Q: What is the target?

A: A SAM-dependent methyltransferase from Ceratobasidiaceae fungi, or possibly one domain of it. Every structure and outcome here is a computed prediction, with no measured binding behind it.

Q: The target sequence is MLLKPGGRFVGEFSGHMNCLGVRLALHEVMKKHGLDSRSLDPWYFPRAEEYAKVLESEGFEVQHTSLYPRIVTLPGSLIEFLRAFVRGSALASMGDKEAEVAMQEISDICELVMKDKNGAWAIMYVRLRFVAIKPE

The starting binder, a nanobody, is QVQLVESGGGLVQPRGSLRLSCAASGFTVSEANMSWYRQAPGKEREMVSTIQGGNGKTNYSDSVKGRFTISRDNAKNTVYLHMNSLKPEDTAVYYCNAFYDGRFPWGQGTQVTVSS

A model of the two together, with the target as the first chain:
Amino acid sequence: MLLKPGGRFVGEFSGHMNCLGVRLALHEVMKKHGLDSRSLDPWYFPRAEEYAKVLESEGFEVQHTSLYPRIVTLPGSLIEFLRAFVRGSALASMGDKEAEVAMQEISDICELVMKDKNGAWAIMYVRLRFVAIKPE
Amino acid sequence: QVQLVESGGGLVQPRGSLRLSCAASGFTVSEANMSWYRQAPGKEREMVSTIQGGNGKTNYSDSVKGRFTISRDNAKNTVYLHMNSLKPEDTAVYYCNAFYDGRFPWGQGTQVTVSS
Repeated sequence: MLLKPGGRFVGEFSGHMNCLGVRLALHEVMKKHGLDSRSLDPWYFPRAEEYAKVLESEGFEVQHTSLYPRIVTLPGSLIEFLRAFVRGSALASMGDKEAEVAMQEISDICELVMKDKNGAWAIMYVRLRFVAIKPE
Repeated sequence: QVQLVESGGGLVQPRGSLRLSCAASGFTVSEANMSWYRQAPGKEREMVSTIQGGNGKTNYSDSVKGRFTISRDNAKNTVYLHMNSLKPEDTAVYYCNAFYDGRFPWGQGTQVTVSS
């Protein structure tokens, strides 16, 4: 993205507490299986203040940063989400049978609060929104 | 309509290089978590590299670290995988994937074959 001097840089991406319940369950299940959960977690979800400092370090004048949490319904099951984003990353060192067990354990932990009575799964989807200006 | 289209695969000699492209439509790549995966015949799909929305934090699997680089071009709404020092073990179908707004679409895949 190319900005002219005085131009506005506006956007959003995943921020602090994104995928909260899933991420917490992922760490607990990885530890149960003897994995170093902190080193294997691939996600970076910054706080609004942290990202403001990143923008300032790149020469922007920060007008706004904030977190906007939303609940988002998944198009399928939590297991499908885990197979897409977790199996090949955080759980890559596991064999197929062990990984399926781990993903089911994560899903079981999350089910109480993330699956509704109609069987639909939802996740915490947190957007970090920002507005910054490129000075002259 | 959210869509991902991979291209750039092909036949390459060992120690050669390739650049894969993933063109996205229906969302902005800099606002999504973008990933490259690969699947070799008879094996599980595995993560190769990820670039996170925002500041572009990258992660790599140990098998490709130091040889592959993920990047993005926001003007073209495209994510790249720059593959160097290719080995026969890198032979696979490479898939682009995104997570954005509760959706996690996959591309159709592009074949990379490394052989002498």

Where is the site?

A: It spans target strands bearing Glu12, Tyr125 and Arg127, a helical stretch around Phe81 and Phe85, and loops around Trp43 and Pro75. Numbering is sequential along each chain, not by an antibody scheme.

Q: The starting design has no reliable pose to read contacts from. How does E31S+N33H+G53S, in CDR1 and CDR2, change affinity?

A: Probably raises it, by prediction, and this candidate becomes the best design so far. Binder Ser31 rests on target Glu12 and makes a backbone hydrogen bond to Arg127, while His33 meets target Phe85 and Ser53 meets target Phe13. Removing a negative charge near Glu12 may help, but no replacement can be credited alone.

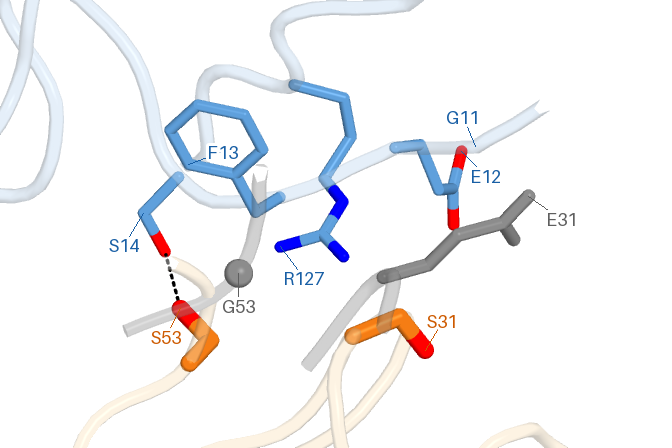
E31S and G53S near target Glu12, Phe13 and Arg127, with old side chains gray, new ones orange and target residues blue. Only one of the repeated predictions is pictured each time, with dashes for its possible hydrogen bonds; a bond that most other predictions lack is treated as absent in the text.

Q: In CDR3, binder Phe99 packs against target Phe81, Phe85, Ile123 and Tyr125. Does F99L make the association less stable?

A: Yes, it is predicted to be less stable, and no reliable pose remains. Leucine is hydrophobic too, but may fill this aromatic pocket less well than a flat ring.

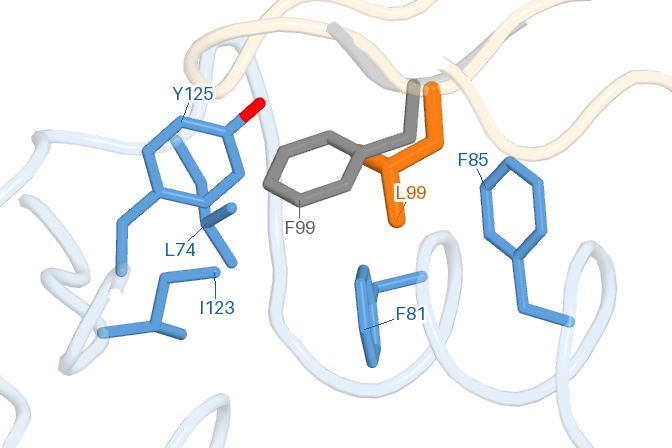
F99L with target Phe81, Phe85, Ile123 and Tyr125.

Q: Binder Ser53 contacts target Phe13; in CDR3, Gly102 grazes target Val72, Thr73, Pro75 and Tyr125, and Phe104 lies on target Pro75, Phe81 and Phe85. Does S53K+G102I+F104M tend to improve or spoil binding?

A: It tends to spoil predicted binding badly, leaving the pose uncertain. Two small residues grow and a ring disappears, so the cause is not isolated.

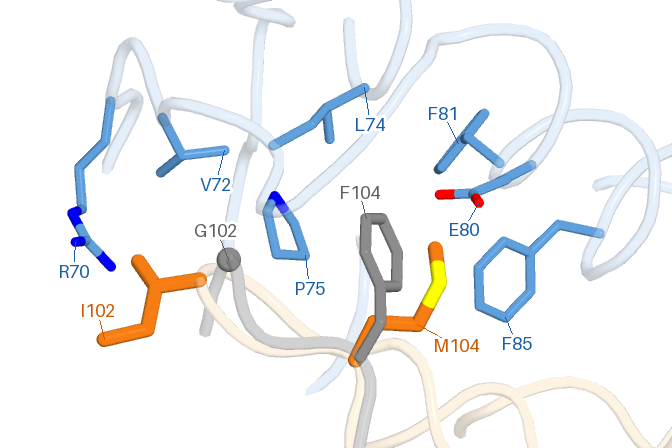
G102I and F104M laid onto the earlier pose, near target Val72, Pro75 and Phe81.

Q: Binder Tyr100, in CDR3, lightly touches target Glu12, Tyr125 and Arg127. What does Y100F do to affinity?

A: It lowers predicted affinity, and the binder has no dependable placement. Only a hydroxyl is removed, which suggests that group suits these polar neighbours.

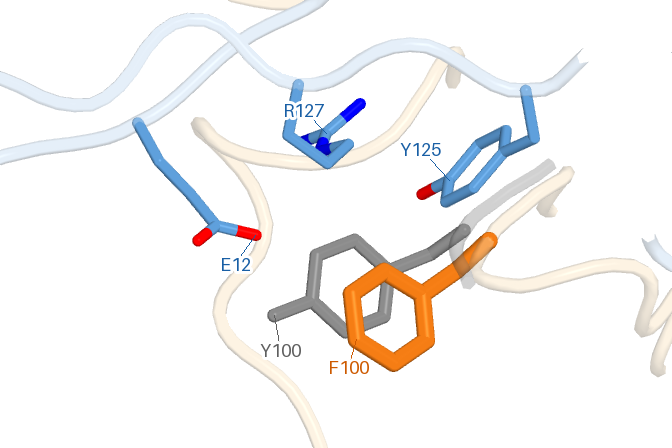
Y100F with target Glu12, Tyr125 and Arg127.

Q: Binder Gln52, in CDR2, hydrogen-bonds to the backbone of target Pro42 and leans on Trp43, while His33 and Ser53 contact target Phe85 and Phe13. Does H33N+Q52S+S53A destabilize the association?

A: Yes, the modelled association is far less stable, with no trustworthy pose. Serine may be too short to reach Pro42, though any of the three replacements could contribute.

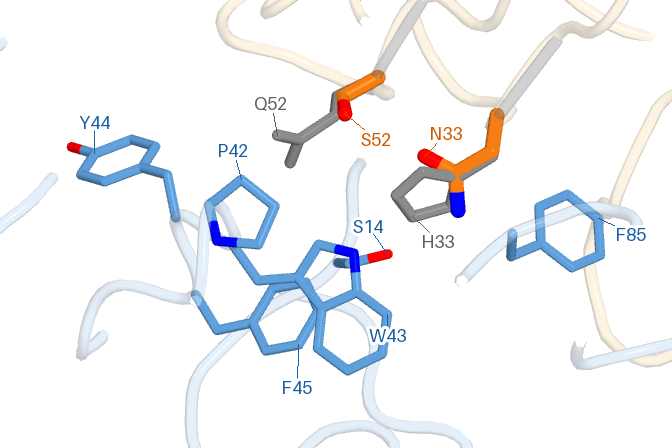
Q52S and H33N laid onto the earlier pose, near target Pro42, Trp43 and Phe85.

Q: Does H33R, replacing the binder histidine that rests on target Phe85, improve or spoil binding?

A: It is expected to spoil it severely, and the pose becomes uncertain. A long, charged arginine may be hard to accommodate beside that ring.

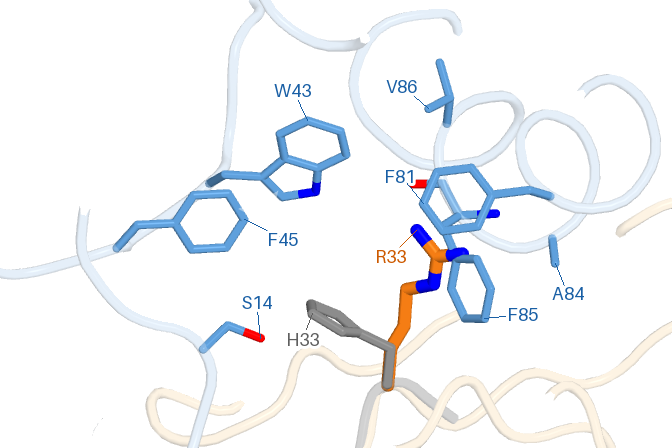
H33R laid onto the earlier pose, near target Trp43, Phe81 and Phe85.

Q: Binder Arg103, in CDR3, has no lasting contact with the target. How does R103K change affinity?

A: Predicted affinity rises, so this candidate is the best design so far. Lysine makes no lasting contact either, and the contacts leave the gain unexplained.

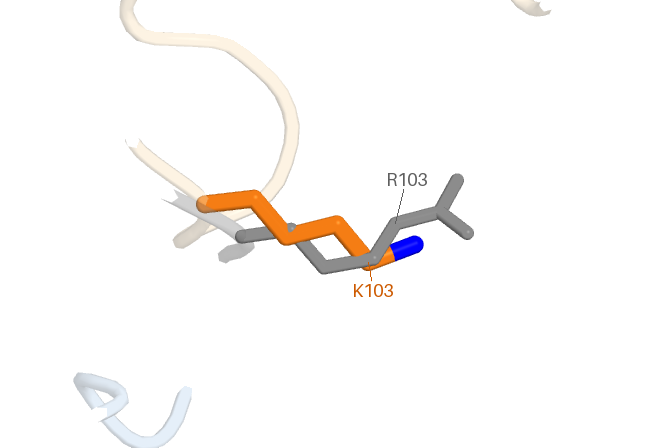
R103K, with no target residue close enough to draw.

Q: With Lys103 in place, binder Phe99 still sits among target Phe81, Phe85, Ile123 and Tyr125. Does F99L destabilize this complex?

A: Yes, the computed complex is much less stable and loses its clear pose. Again, the pocket seems to favor the ring.

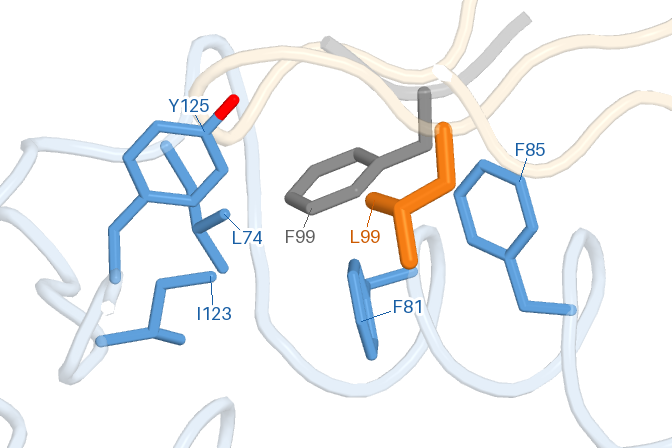
F99L with target Leu74, Phe81, Phe85 and Tyr125.

Q: Binder Phe104 lies against target Pro75, Phe81 and Phe85. Does F104Y tend to help or harm binding?

A: It tends to help in the predictions, and joins the best design so far. Tyrosine keeps all three contacts. Its hydroxyl may suit the patch's edge, but no new hydrogen bond appears to explain the gain.

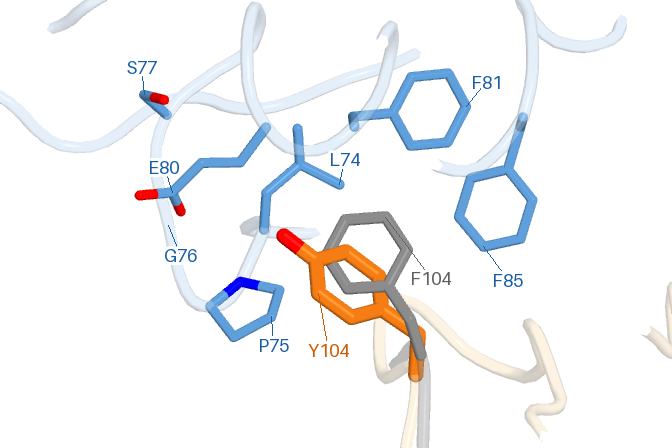
F104Y with target Pro75, Phe81 and Phe85.

Q: Binder Gly102 brushes target Val72 through Pro75, and Tyr125. How does G102I alone affect affinity?

A: Predicted affinity falls sharply, and no convincing pose survives. A branched side chain may crowd the target or prevent a backbone turn that glycine allows.

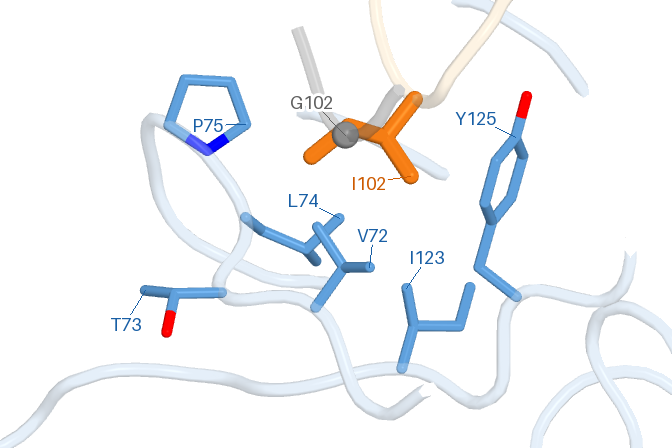
G102I with target Val72, Leu74, Pro75 and Tyr125.

Q: Binder Ser30, in CDR1, just reaches target Glu12 and Phe13. Does S30I make the association less stable?

A: Yes, far less stable in the model. Isoleucine makes the same faint contacts, so they do not account for the drop.

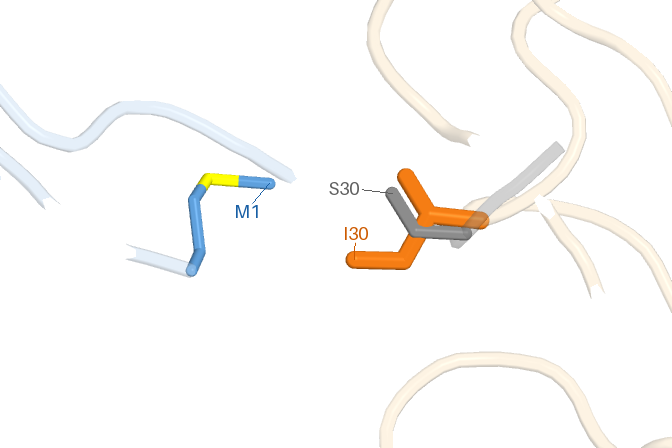
S30I with target Met1.

Q: Binder Asn59, in CDR2, skims target Gly88 and Ser89. Does N59A improve or spoil binding?

A: It tends to spoil predicted binding. Alanine keeps no steady contact, suggesting that even this light polar touch is useful.

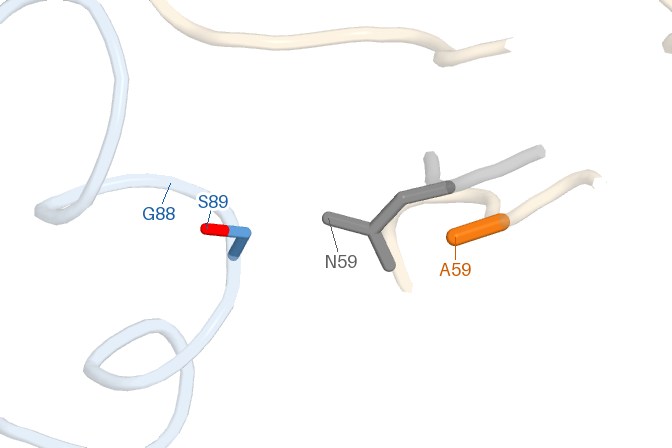
N59A with target Gly88 and Ser89.

Q: Binder Gln52 now hydrogen-bonds to the backbone of both Pro42 and Tyr44 on the target, and rests on Trp43. How does Q52K change affinity?

A: Computed affinity drops steeply, leaving the pose unsettled. Glutamine's amide can both donate and accept hydrogen bonds, whereas lysine only donates and brings a charge, which may not suit this loop.

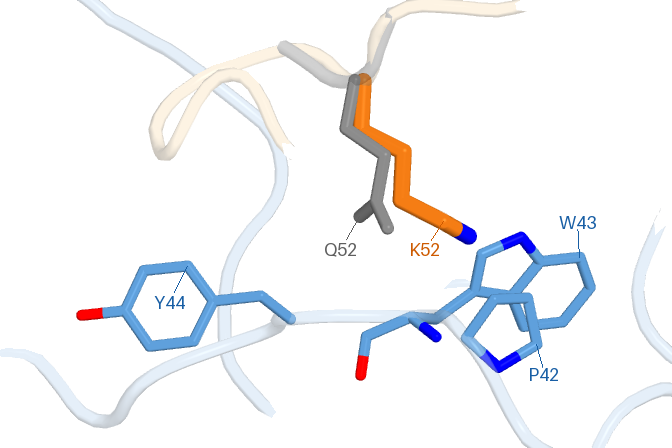
Q52K laid onto the earlier pose, near target Pro42, Trp43 and Tyr44.

Q: Binder Tyr100 now hydrogen-bonds to target Glu12. Does Y100R destabilize the association?

A: Yes, greatly, according to the prediction. Arginine forms a salt bridge with Glu12 but sits near the like charge of target Arg127, and binder Gln52 loses its bond to target Pro42. Those costs may outweigh the salt bridge.

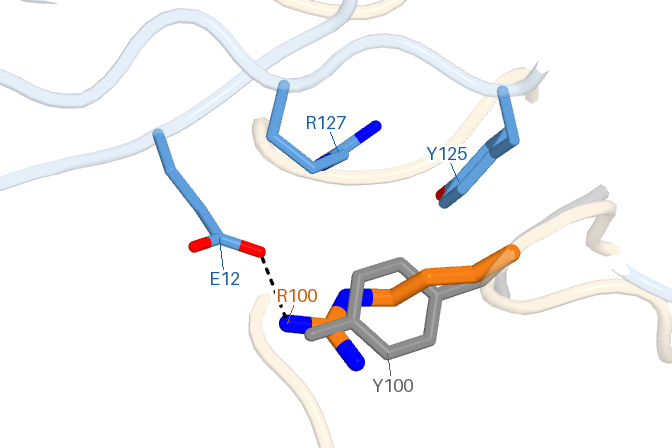
Y100R with target Glu12, Tyr125 and Arg127.

Q: Does F99W, at the binder ring enclosed by target Phe81, Phe85, Ile123 and Tyr125, help or harm binding?

A: It is predicted to harm it greatly. Tryptophan keeps the three aromatic partners but trades Ile123 for target Cys19. With leucine also unfavorable, the pocket appears to select for size and shape.

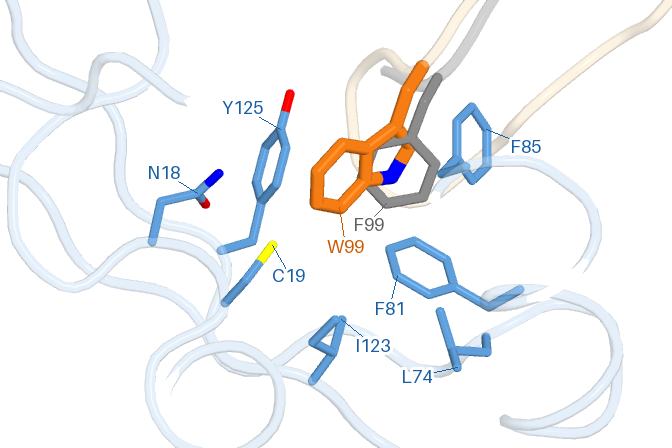
F99W with target Cys19, Phe81, Phe85, Ile123 and Tyr125.

Q: Binder His33 now only grazes target Trp43. How does H33N alone change affinity?

A: It raises predicted affinity greatly, and is kept. Asparagine also just grazes Trp43. Elsewhere, binder Tyr104 gains a hydrogen bond to the backbone of target Phe81 and packs against Ala84, while binder Ser53 loses one to the backbone of target Ser14. The smaller residue may let the binder settle differently. This points to Q52S or S53A in the earlier triple replacement, though the background differed.

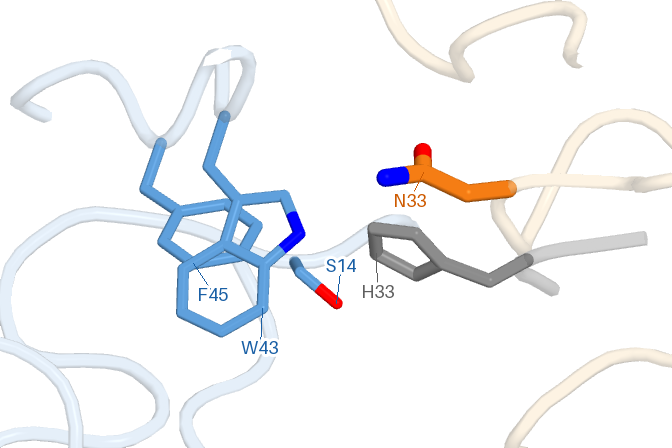
H33N with target Ser14, Trp43 and Phe45.

Q: Which design is best overall?

A: That last candidate, which carries E31S+G53S+R103K+F104Y, with the original Asn33 restored. It has a confidently modelled interface and far better predicted binding than the start.

Its sequence is QVQLVESGGGLVQPRGSLRLSCAASGFTVSSANMSWYRQAPGKEREMVSTIQSGNGKTNYSDSVKGRFTISRDNAKNTVYLHMNSLKPEDTAVYYCNAFYDGKYPWGQGTQVTVSS

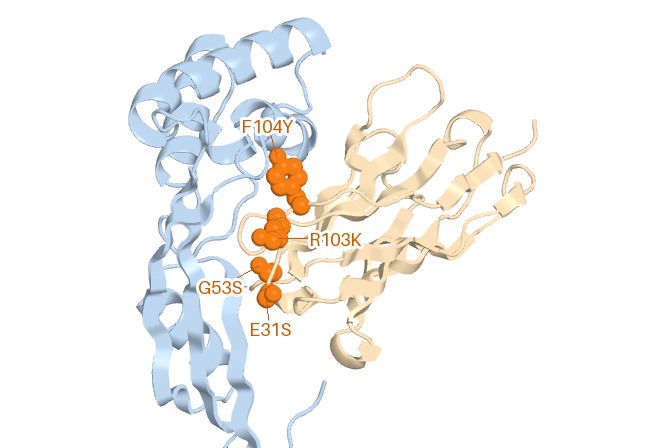
The final complex, with the target pale blue, the binder pale orange and side chains that differ from the start as orange spheres.

Q: What does this target want from a binder?

A: The predictions favor two binder rings on the target's Phe81 and Phe85 patch: phenylalanine at 99 and tyrosine at 104. Around them, they favor neutral hydrogen-bonding side chains, with Gln52 at the target's Pro42 to Tyr44 backbone and Tyr100 at its Glu12.

Binder Asp101 forms a salt bridge with target Arg70, and framework Tyr37 and Met47 contact target Ala84 and Phe85 respectively, though none of the three is varied here.

Elsewhere on the binder, the favored residues are serine at 30, 31 and 53, asparagine at 33 and 59, glycine at 102 and lysine at 103. The predictions argue against isoleucine at 30 or 102, a smaller or larger residue at 99, losing the hydroxyl at 100, and long, positive side chains at 33, 52 or 100.